The target is the small ribosomal subunit protein uS10 domain-containing protein of Puccinia triticina, or possibly one domain of it.

Target sequence: MSYVAKGGEKDYEAGGLPPPKSHRIRITLTSKNVKALEKVCFDLVSRAKDKDLRVKGPVRLPTKRLTITTRKTPCGEGSKTWDRFEMKIHKRLIDLQSPAETVKQITSMSIEPGVEVEVTIAA

Starting binder: GSRAEDERTLRKFETVARGNPRMRRIARRARRRVERLWREGGPLAQTKIERALFRAFLEMYRVQEEENQ

Predicted structure:
Amino acid sequence: MSYVAKGGEKDYEAGGLPPPKSHRIRITLTSKNVKALEKVCFDLVSRAKDKDLRVKGPVRLPTKRLTITTRKTPCGEGSKTWDRFEMKIHKRLIDLQSPAETVKQITSMSIEPGVEVEVTIAA
Amino acid sequence: GSRAEDERTLRKFETVARGNPRMRRIARRARRRVERLWREGGPLAQTKIERALFRAFLEMYRVQEEENQ
Repeated sequence: MSYVAKGGEKDYEAGGLPPPKSHRIRITLTSKNVKALEKVCFDLVSRAKDKDLRVKGPVRLPTKRLTITTRKTPCGEGSKTWDRFEMKIHKRLIDLQSPAETVKQITSMSIEPGVEVEVTIAA
Repeated sequence: GSRAEDERTLRKFETVARGNPRMRRIARRARRRVERLWREGGPLAQTKIERALFRAFLEMYRVQEEENQ
């Protein structure tokens, strides 16, 4: 009795497959450019809905705001005026119920530069 | 991330840095790196540019933190 090691059970999927198991998928998106971030979020949600997936989000996470403020004159001479450069770091979450293969299809298109995408699979 | 947005960011670095030698060095280094990446091109160039600009900002922010508090 070789019982055809468990590898043989994997072959059974070709002949009478159960539907793929859905996973809880979390997509985390981060960018300095809010317009690009919103576009990517919109595209991802639209694709997920086109595939009839359960979708939550995008959820807005707290934005980090970092500011550099300096005097315009290096020696302190003249009017007390300032230069300011602020960088905002935006973050969004999208949650899906999806098979892993479907997530790859949704995220396979080009992502706008400057948008970082992280996919996390929960049980 | 367009070249025009990257140029604007570099100019903002240079503006806020003009009275601070440490920040000026950071801004100069960032411009040289971004200009090199523009010349090289390639599929990862924009990603590397975004990272370089982000790092330069954080370095300048840290200089400000050290000098003010």

Every structure and outcome here was predicted by computer, and none was measured.

The first mutant, E50I/F54A, ranked lower than the starting design, which served as the baseline. In the binder's third helix, E50 had formed a salt bridge with the target's K32, and F54 had rested against its M87 and I89. The edits removed both the charge and the aromatic ring, and no reliable bound arrangement emerged.

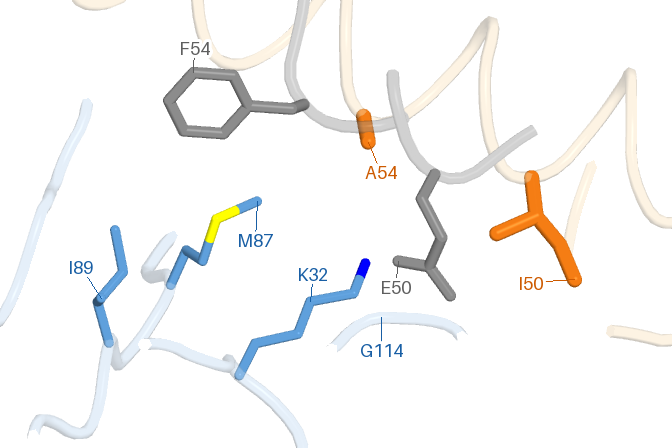
E50I/F54A near the target's K32, M87 and I89, with old side chains gray, new ones orange and target residues blue. The close-ups each come from a single predicted structure, whose polar contacts are dashed; the text goes by what most predictions agree on, which may be fewer bonds.

K12Q/E50Y was less likely to bind, by the model. K12, in the first helix, had leaned on the target's F85, and tyrosine could not keep E50's salt bridge. The binder's position became uncertain, leaving the cause unresolved.

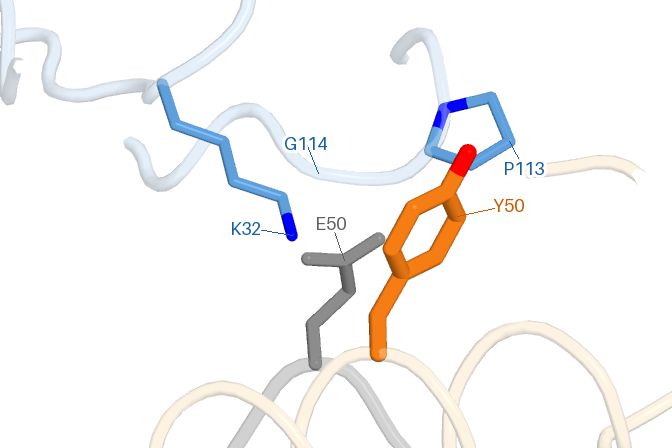
E50Y beside the target's K32, P113 and G114.

F13N/G19N/Y61W was predicted to destabilize the complex and gave no dependable pose. The binder's F13 had met the target's F85, Y61 had covered the target strand from L66 to I68, and G19 had made no lasting contact. Lost hydrophobic surface at 13 or extra bulk at 61 may have been responsible.

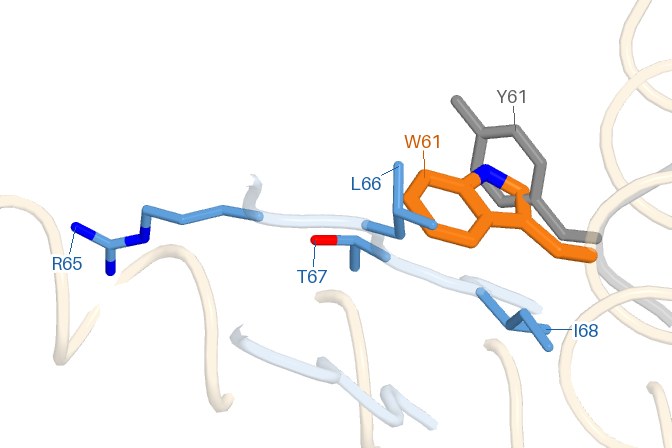
Y61W laid onto the earlier design's pose, by the target's L66, T67 and I68.

F13R/Q64N ranked lower, and the model could not place it with confidence. The binder's Q64 had hydrogen-bonded to the target backbone at T67 and T69, which the shorter asparagine might not reach. Arginine also put a charge where a ring had met the target's F85.

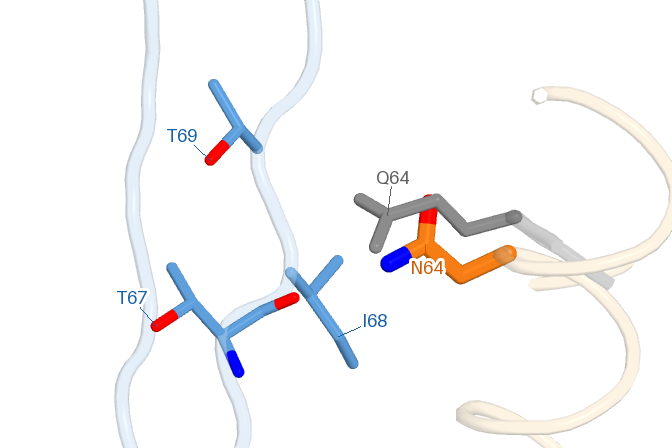
Q64N laid onto the earlier design's pose, by the target's T67, I68 and T69.

G19H/R51K was predicted to stabilize the complex and became the baseline. Neither old residue had touched the target steadily. In the binder's loop, H19 now hydrogen-bonded to the backbone of the target's K72 and lay against T73 and P74, while K51 grazed the target's E116. The new loop contacts seemed the likelier cause, though neither edit was tested alone.

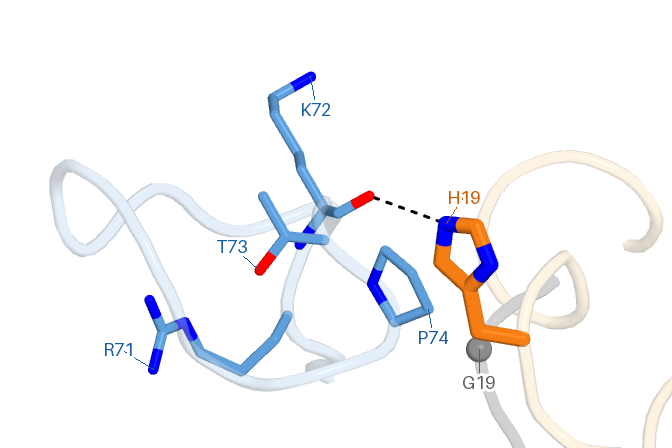
G19H beside the target's K72, T73 and P74.

K12D/F57L was far less likely to bind, by the model, and had no trustworthy pose. The binder's F57 had spanned the target's L66, I68, F85, E86 and M87, a largely hydrophobic strand surface that leucine would probably cover less fully. Aspartate also shortened position 12 and reversed its charge.

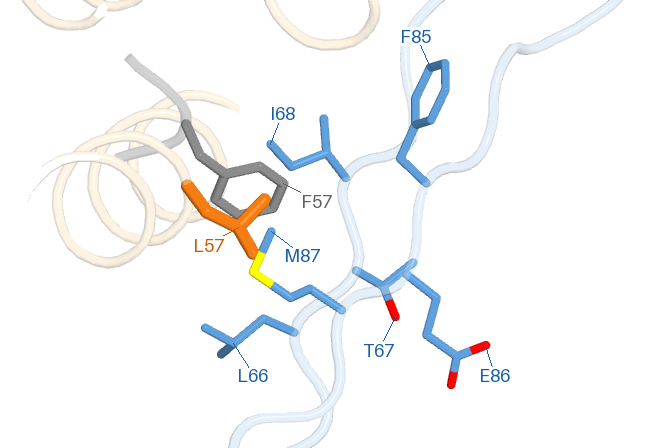
F57L among the target's L66, I68, F85 and M87.

K12R/R18Y/E50M ranked far lower, with its placement unresolved. The binder's R18, though close to the target's like-charged K72, had formed a salt bridge with D83 that tyrosine could not replace. K12 had touched the target's F85 and E50 its P113, so even the mild K12R edit could not be judged separately.

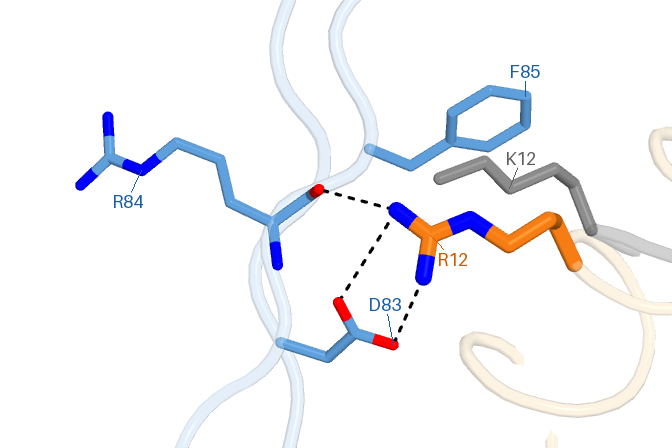
K12R near the target's D83, R84 and F85.

With H19N/Q46R the design ranked higher, and both edits entered the baseline. N19 kept the hydrogen bond to the target's K72 backbone and the contact with P74, but let go of T73. R46 only brushed the target's P113, as glutamine had. These contacts did not explain the gain.

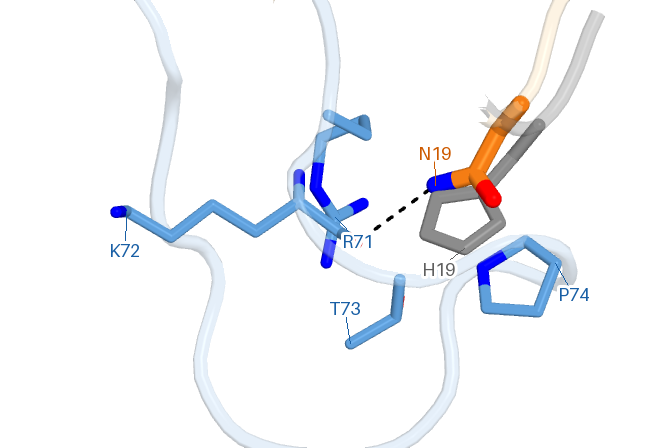
H19N beside the target's K72, T73 and P74.

R18Q/K51H was predicted to destabilize the complex greatly. Neutral Q18 gave up the salt bridge and merely skimmed the target's K72 and D83, and the binder's M23 left the target's T70. H51 spread faint contacts beyond the target's E116, and the binder's F54 reached the target's T30 and S31, but these apparently did not compensate.

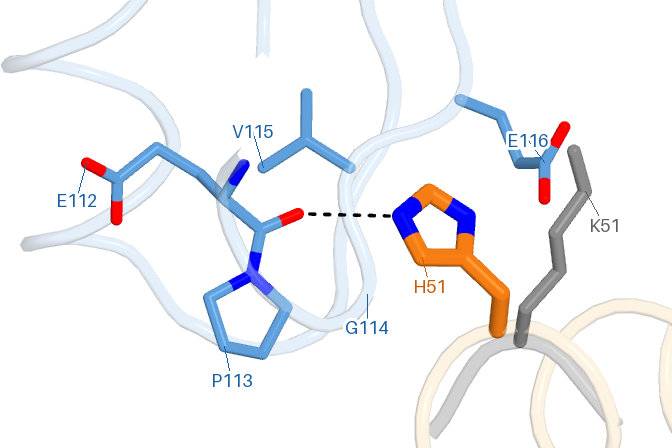
K51H near the target's E112, G114, V115 and E116.

V16M/E50K/F54H ranked much lower. The binder's V16 had nestled among the target's I68, D83, R84 and F85, with a backbone hydrogen bond to T70, whereas M16 kept only I68 and F85. K50 lost the salt bridge to the target's K32, and H54 retained I89 but not M87 or E116. The binder's T9, F13 and T15 also lost their contacts, suggesting that the first helix had been displaced.

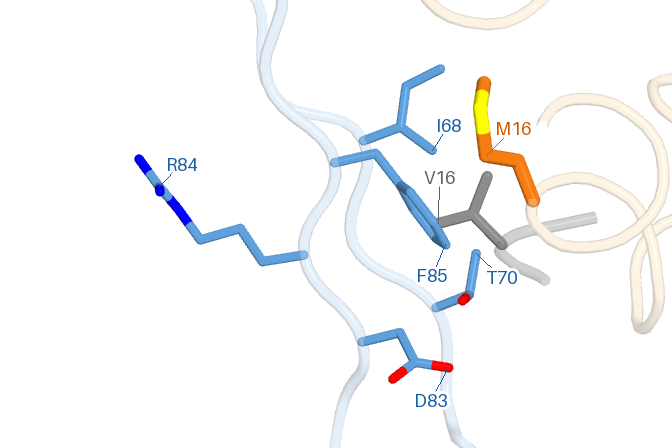
V16M among the target's I68, T70, D83, R84 and F85.

For R55N/M60Y, the model found binding much less likely and settled on no firm pose. Asparagine removed the charge that had paired R55 with the target's E116. Tyrosine replaced a flexible methionine against the target's I68, where a rigid ring may have been hard to fit.

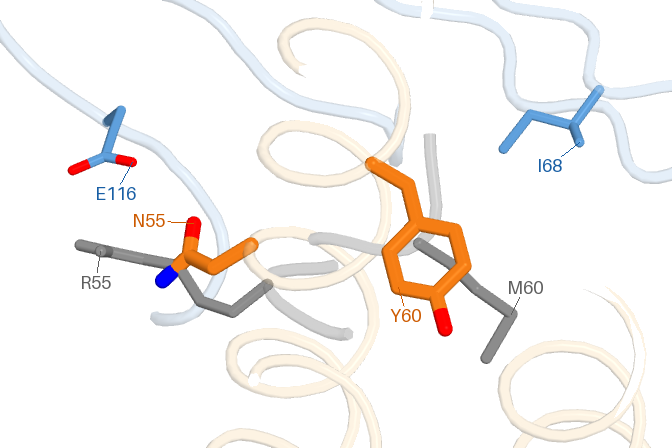
R55N/M60Y with the target's E116 and I68.

R18D/Q64M ranked below the baseline. D18 held no steady contact, as might be expected of an acid replacing the partner of the target's acidic D83. M64 lay against the target's I68 but gave up glutamine's hydrogen bonds to the T67 and T69 backbone.

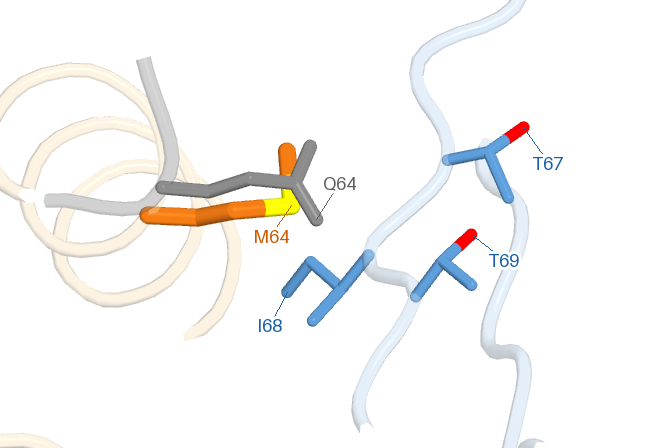
Q64M beside the target's T67, I68 and T69.

R18D/F54Q was predicted to be strongly destabilizing, and its docking was uncertain. The charge reversal at 18 now came with a polar replacement for the ring that had covered the target's M87, I89 and E116. The steeper drop than with R18D/Q64M hinted that F54 mattered considerably.

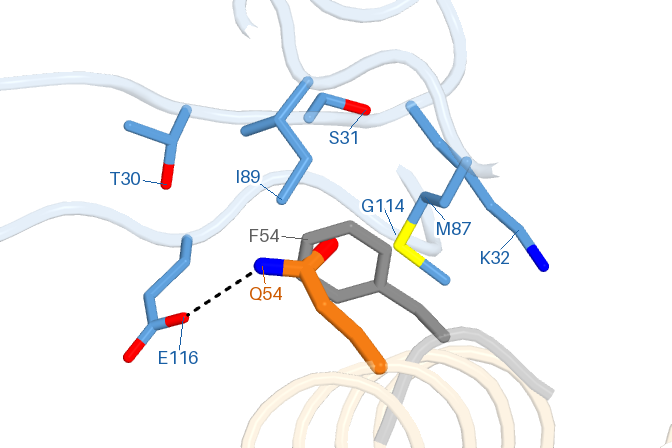
F54Q near the target's M87, I89 and E116.

F13I/R18Y/Q64N ranked far below the baseline, without a credible bound structure. Isoleucine kept position 13 hydrophobic, though its branched shape might fit the target's F85 differently. The other edits removed the salt bridge to the target's D83 and shortened the side chain that had bonded to its T67 and T69 backbone.

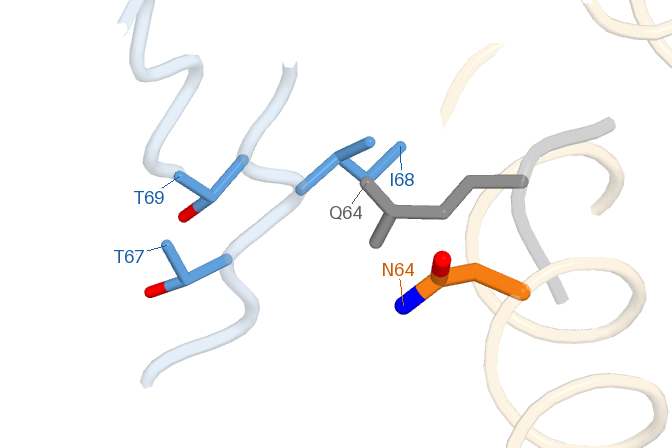
Q64N beside the target's T67, I68 and T69.

F13Q/N19L/M23F was much less likely to bind, by the model, which could not position it reliably. Leucine lacked the polar group with which N19 could bond to the target's K72 backbone. Glutamine made the partner of the target's F85 polar, and phenylalanine added bulk where the second helix's M23 had met the target's I68 and T70.

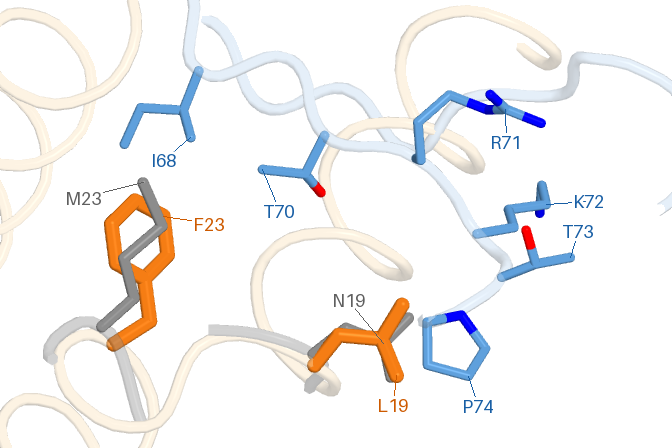
N19L/M23F laid onto the earlier design's pose, by the target's I68, T70, K72 and P74.

T47I/Q64H was predicted to stabilize the complex and was carried forward. T47 had scarcely reached the target's P113, but I47 sat against both I111 and P113, a nonpolar loop patch suited to isoleucine. H64 traded glutamine's backbone hydrogen bonds for contact with the target's I68, while the binder's M23 and F57 lost the target's T70 and E86, respectively. The added hydrophobic contact may have outweighed those losses.

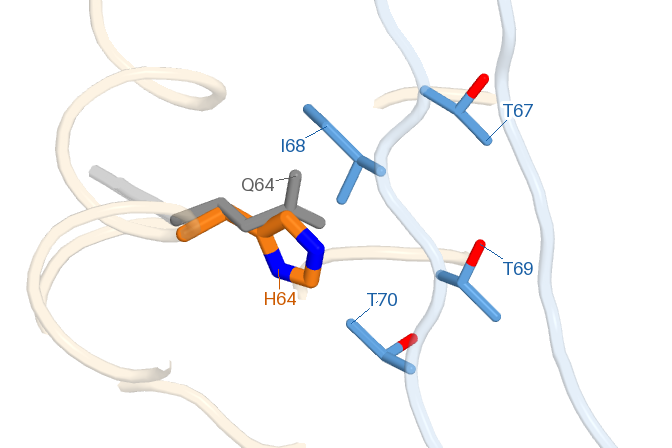
Q64H beside the target's T67, I68 and T69.

R18Y/E50R ranked far lower and left the binding mode undetermined. Tyrosine again removed the salt bridge to the target's D83. E50 had lain along the target's P113 and G114, and arginine there may have been repelled by the target's nearby K32.

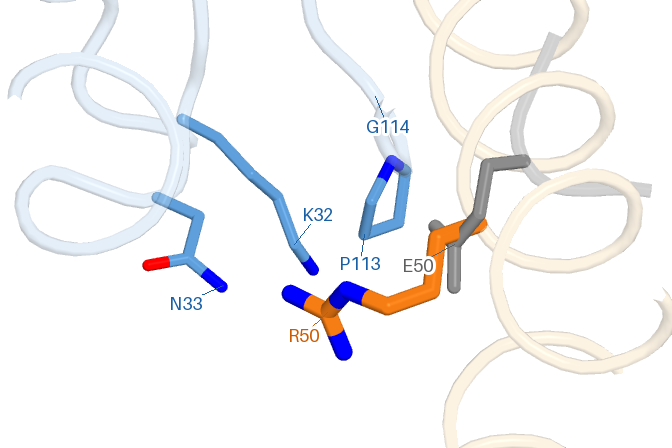
E50R near the target's K32, P113 and G114.

F13K/V16T was predicted to destabilize the complex severely, and no convincing pose remained. Lysine brought a charge to the target's F85. Threonine kept valine's shape but introduced a hydroxyl near the target's I68, so both edits made the first helix's binding face more polar.

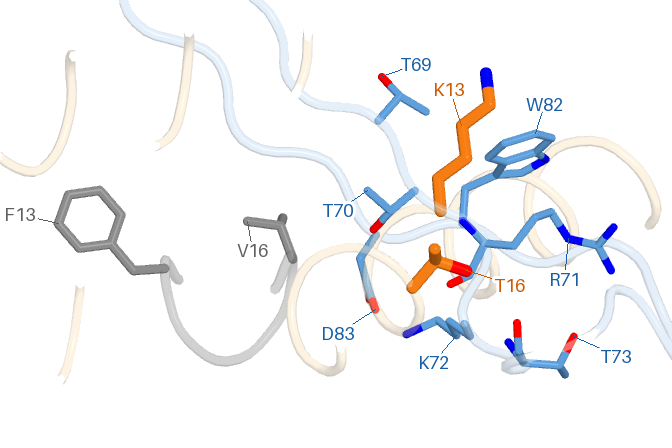
F13K/V16T laid onto the earlier design's pose, near the target's T70 and D83.

F13M/K51R/A52V ranked higher and became the baseline. M13 preserved the contact with the target's F85, as a flexible hydrophobic side chain can. R51, restored from the starting design, touched the target's E116 more lightly than lysine had, and position 52 still made no steady contact. The contacts offered no clear reason for the improvement.

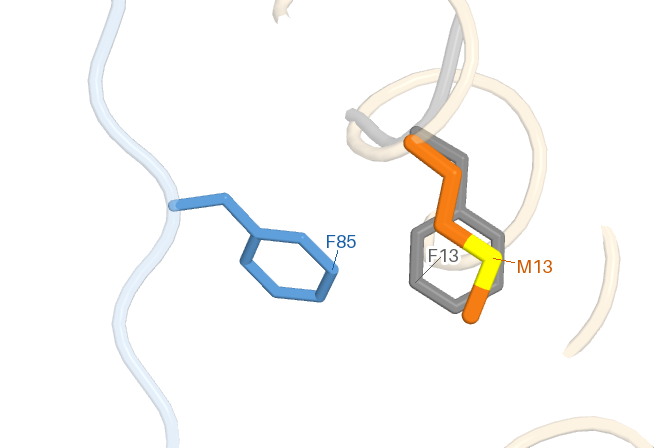
F13M against the target's F85.

That mutant was the best overall. It ranked far higher than the starting design and had a confidently predicted interface, with the net edits F13M/G19N/Q46R/T47I/A52V/Q64H.

Final binder: GSRAEDERTLRKMETVARNNPRMRRIARRARRRVERLWREGGPLARIKIERVLFRAFLEMYRVHEEENQ

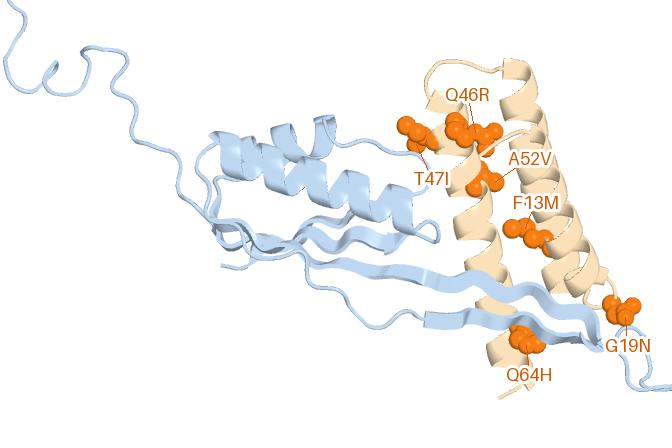
The whole final complex, with the target pale blue, the binder pale orange and side chains that differ from the start as orange spheres.

Because edits always came in groups, preferences at single positions remain inferences. The predictions favor a hydrophobic core over the target's strands, with the binder's F54 on M87 and I89, F57 across L66, I68, F85 and M87, and M60 and Y61 near I68. In the first helix they favor methionine or phenylalanine at 13, alongside T9 and K12, against the target's F85, and a compact valine at 16.

Around that core, the predictions favor arginines at binder positions 18 and 55 to pair with the target's D83 and E116, asparagine or histidine at 19 to bond to its K72 backbone, and isoleucine at 47 against its I111 and P113. Histidine appears to suit position 64, where in the final model it touched the target's I68 and bonded to the T69 backbone. Glutamate appears preferable at 50, although its salt bridge with the target's K32 came and went. The predictions argue against polar residues at 13 or 16, loss of the rings at 54 or 57, and removal of the charges at 18, 50 or 55.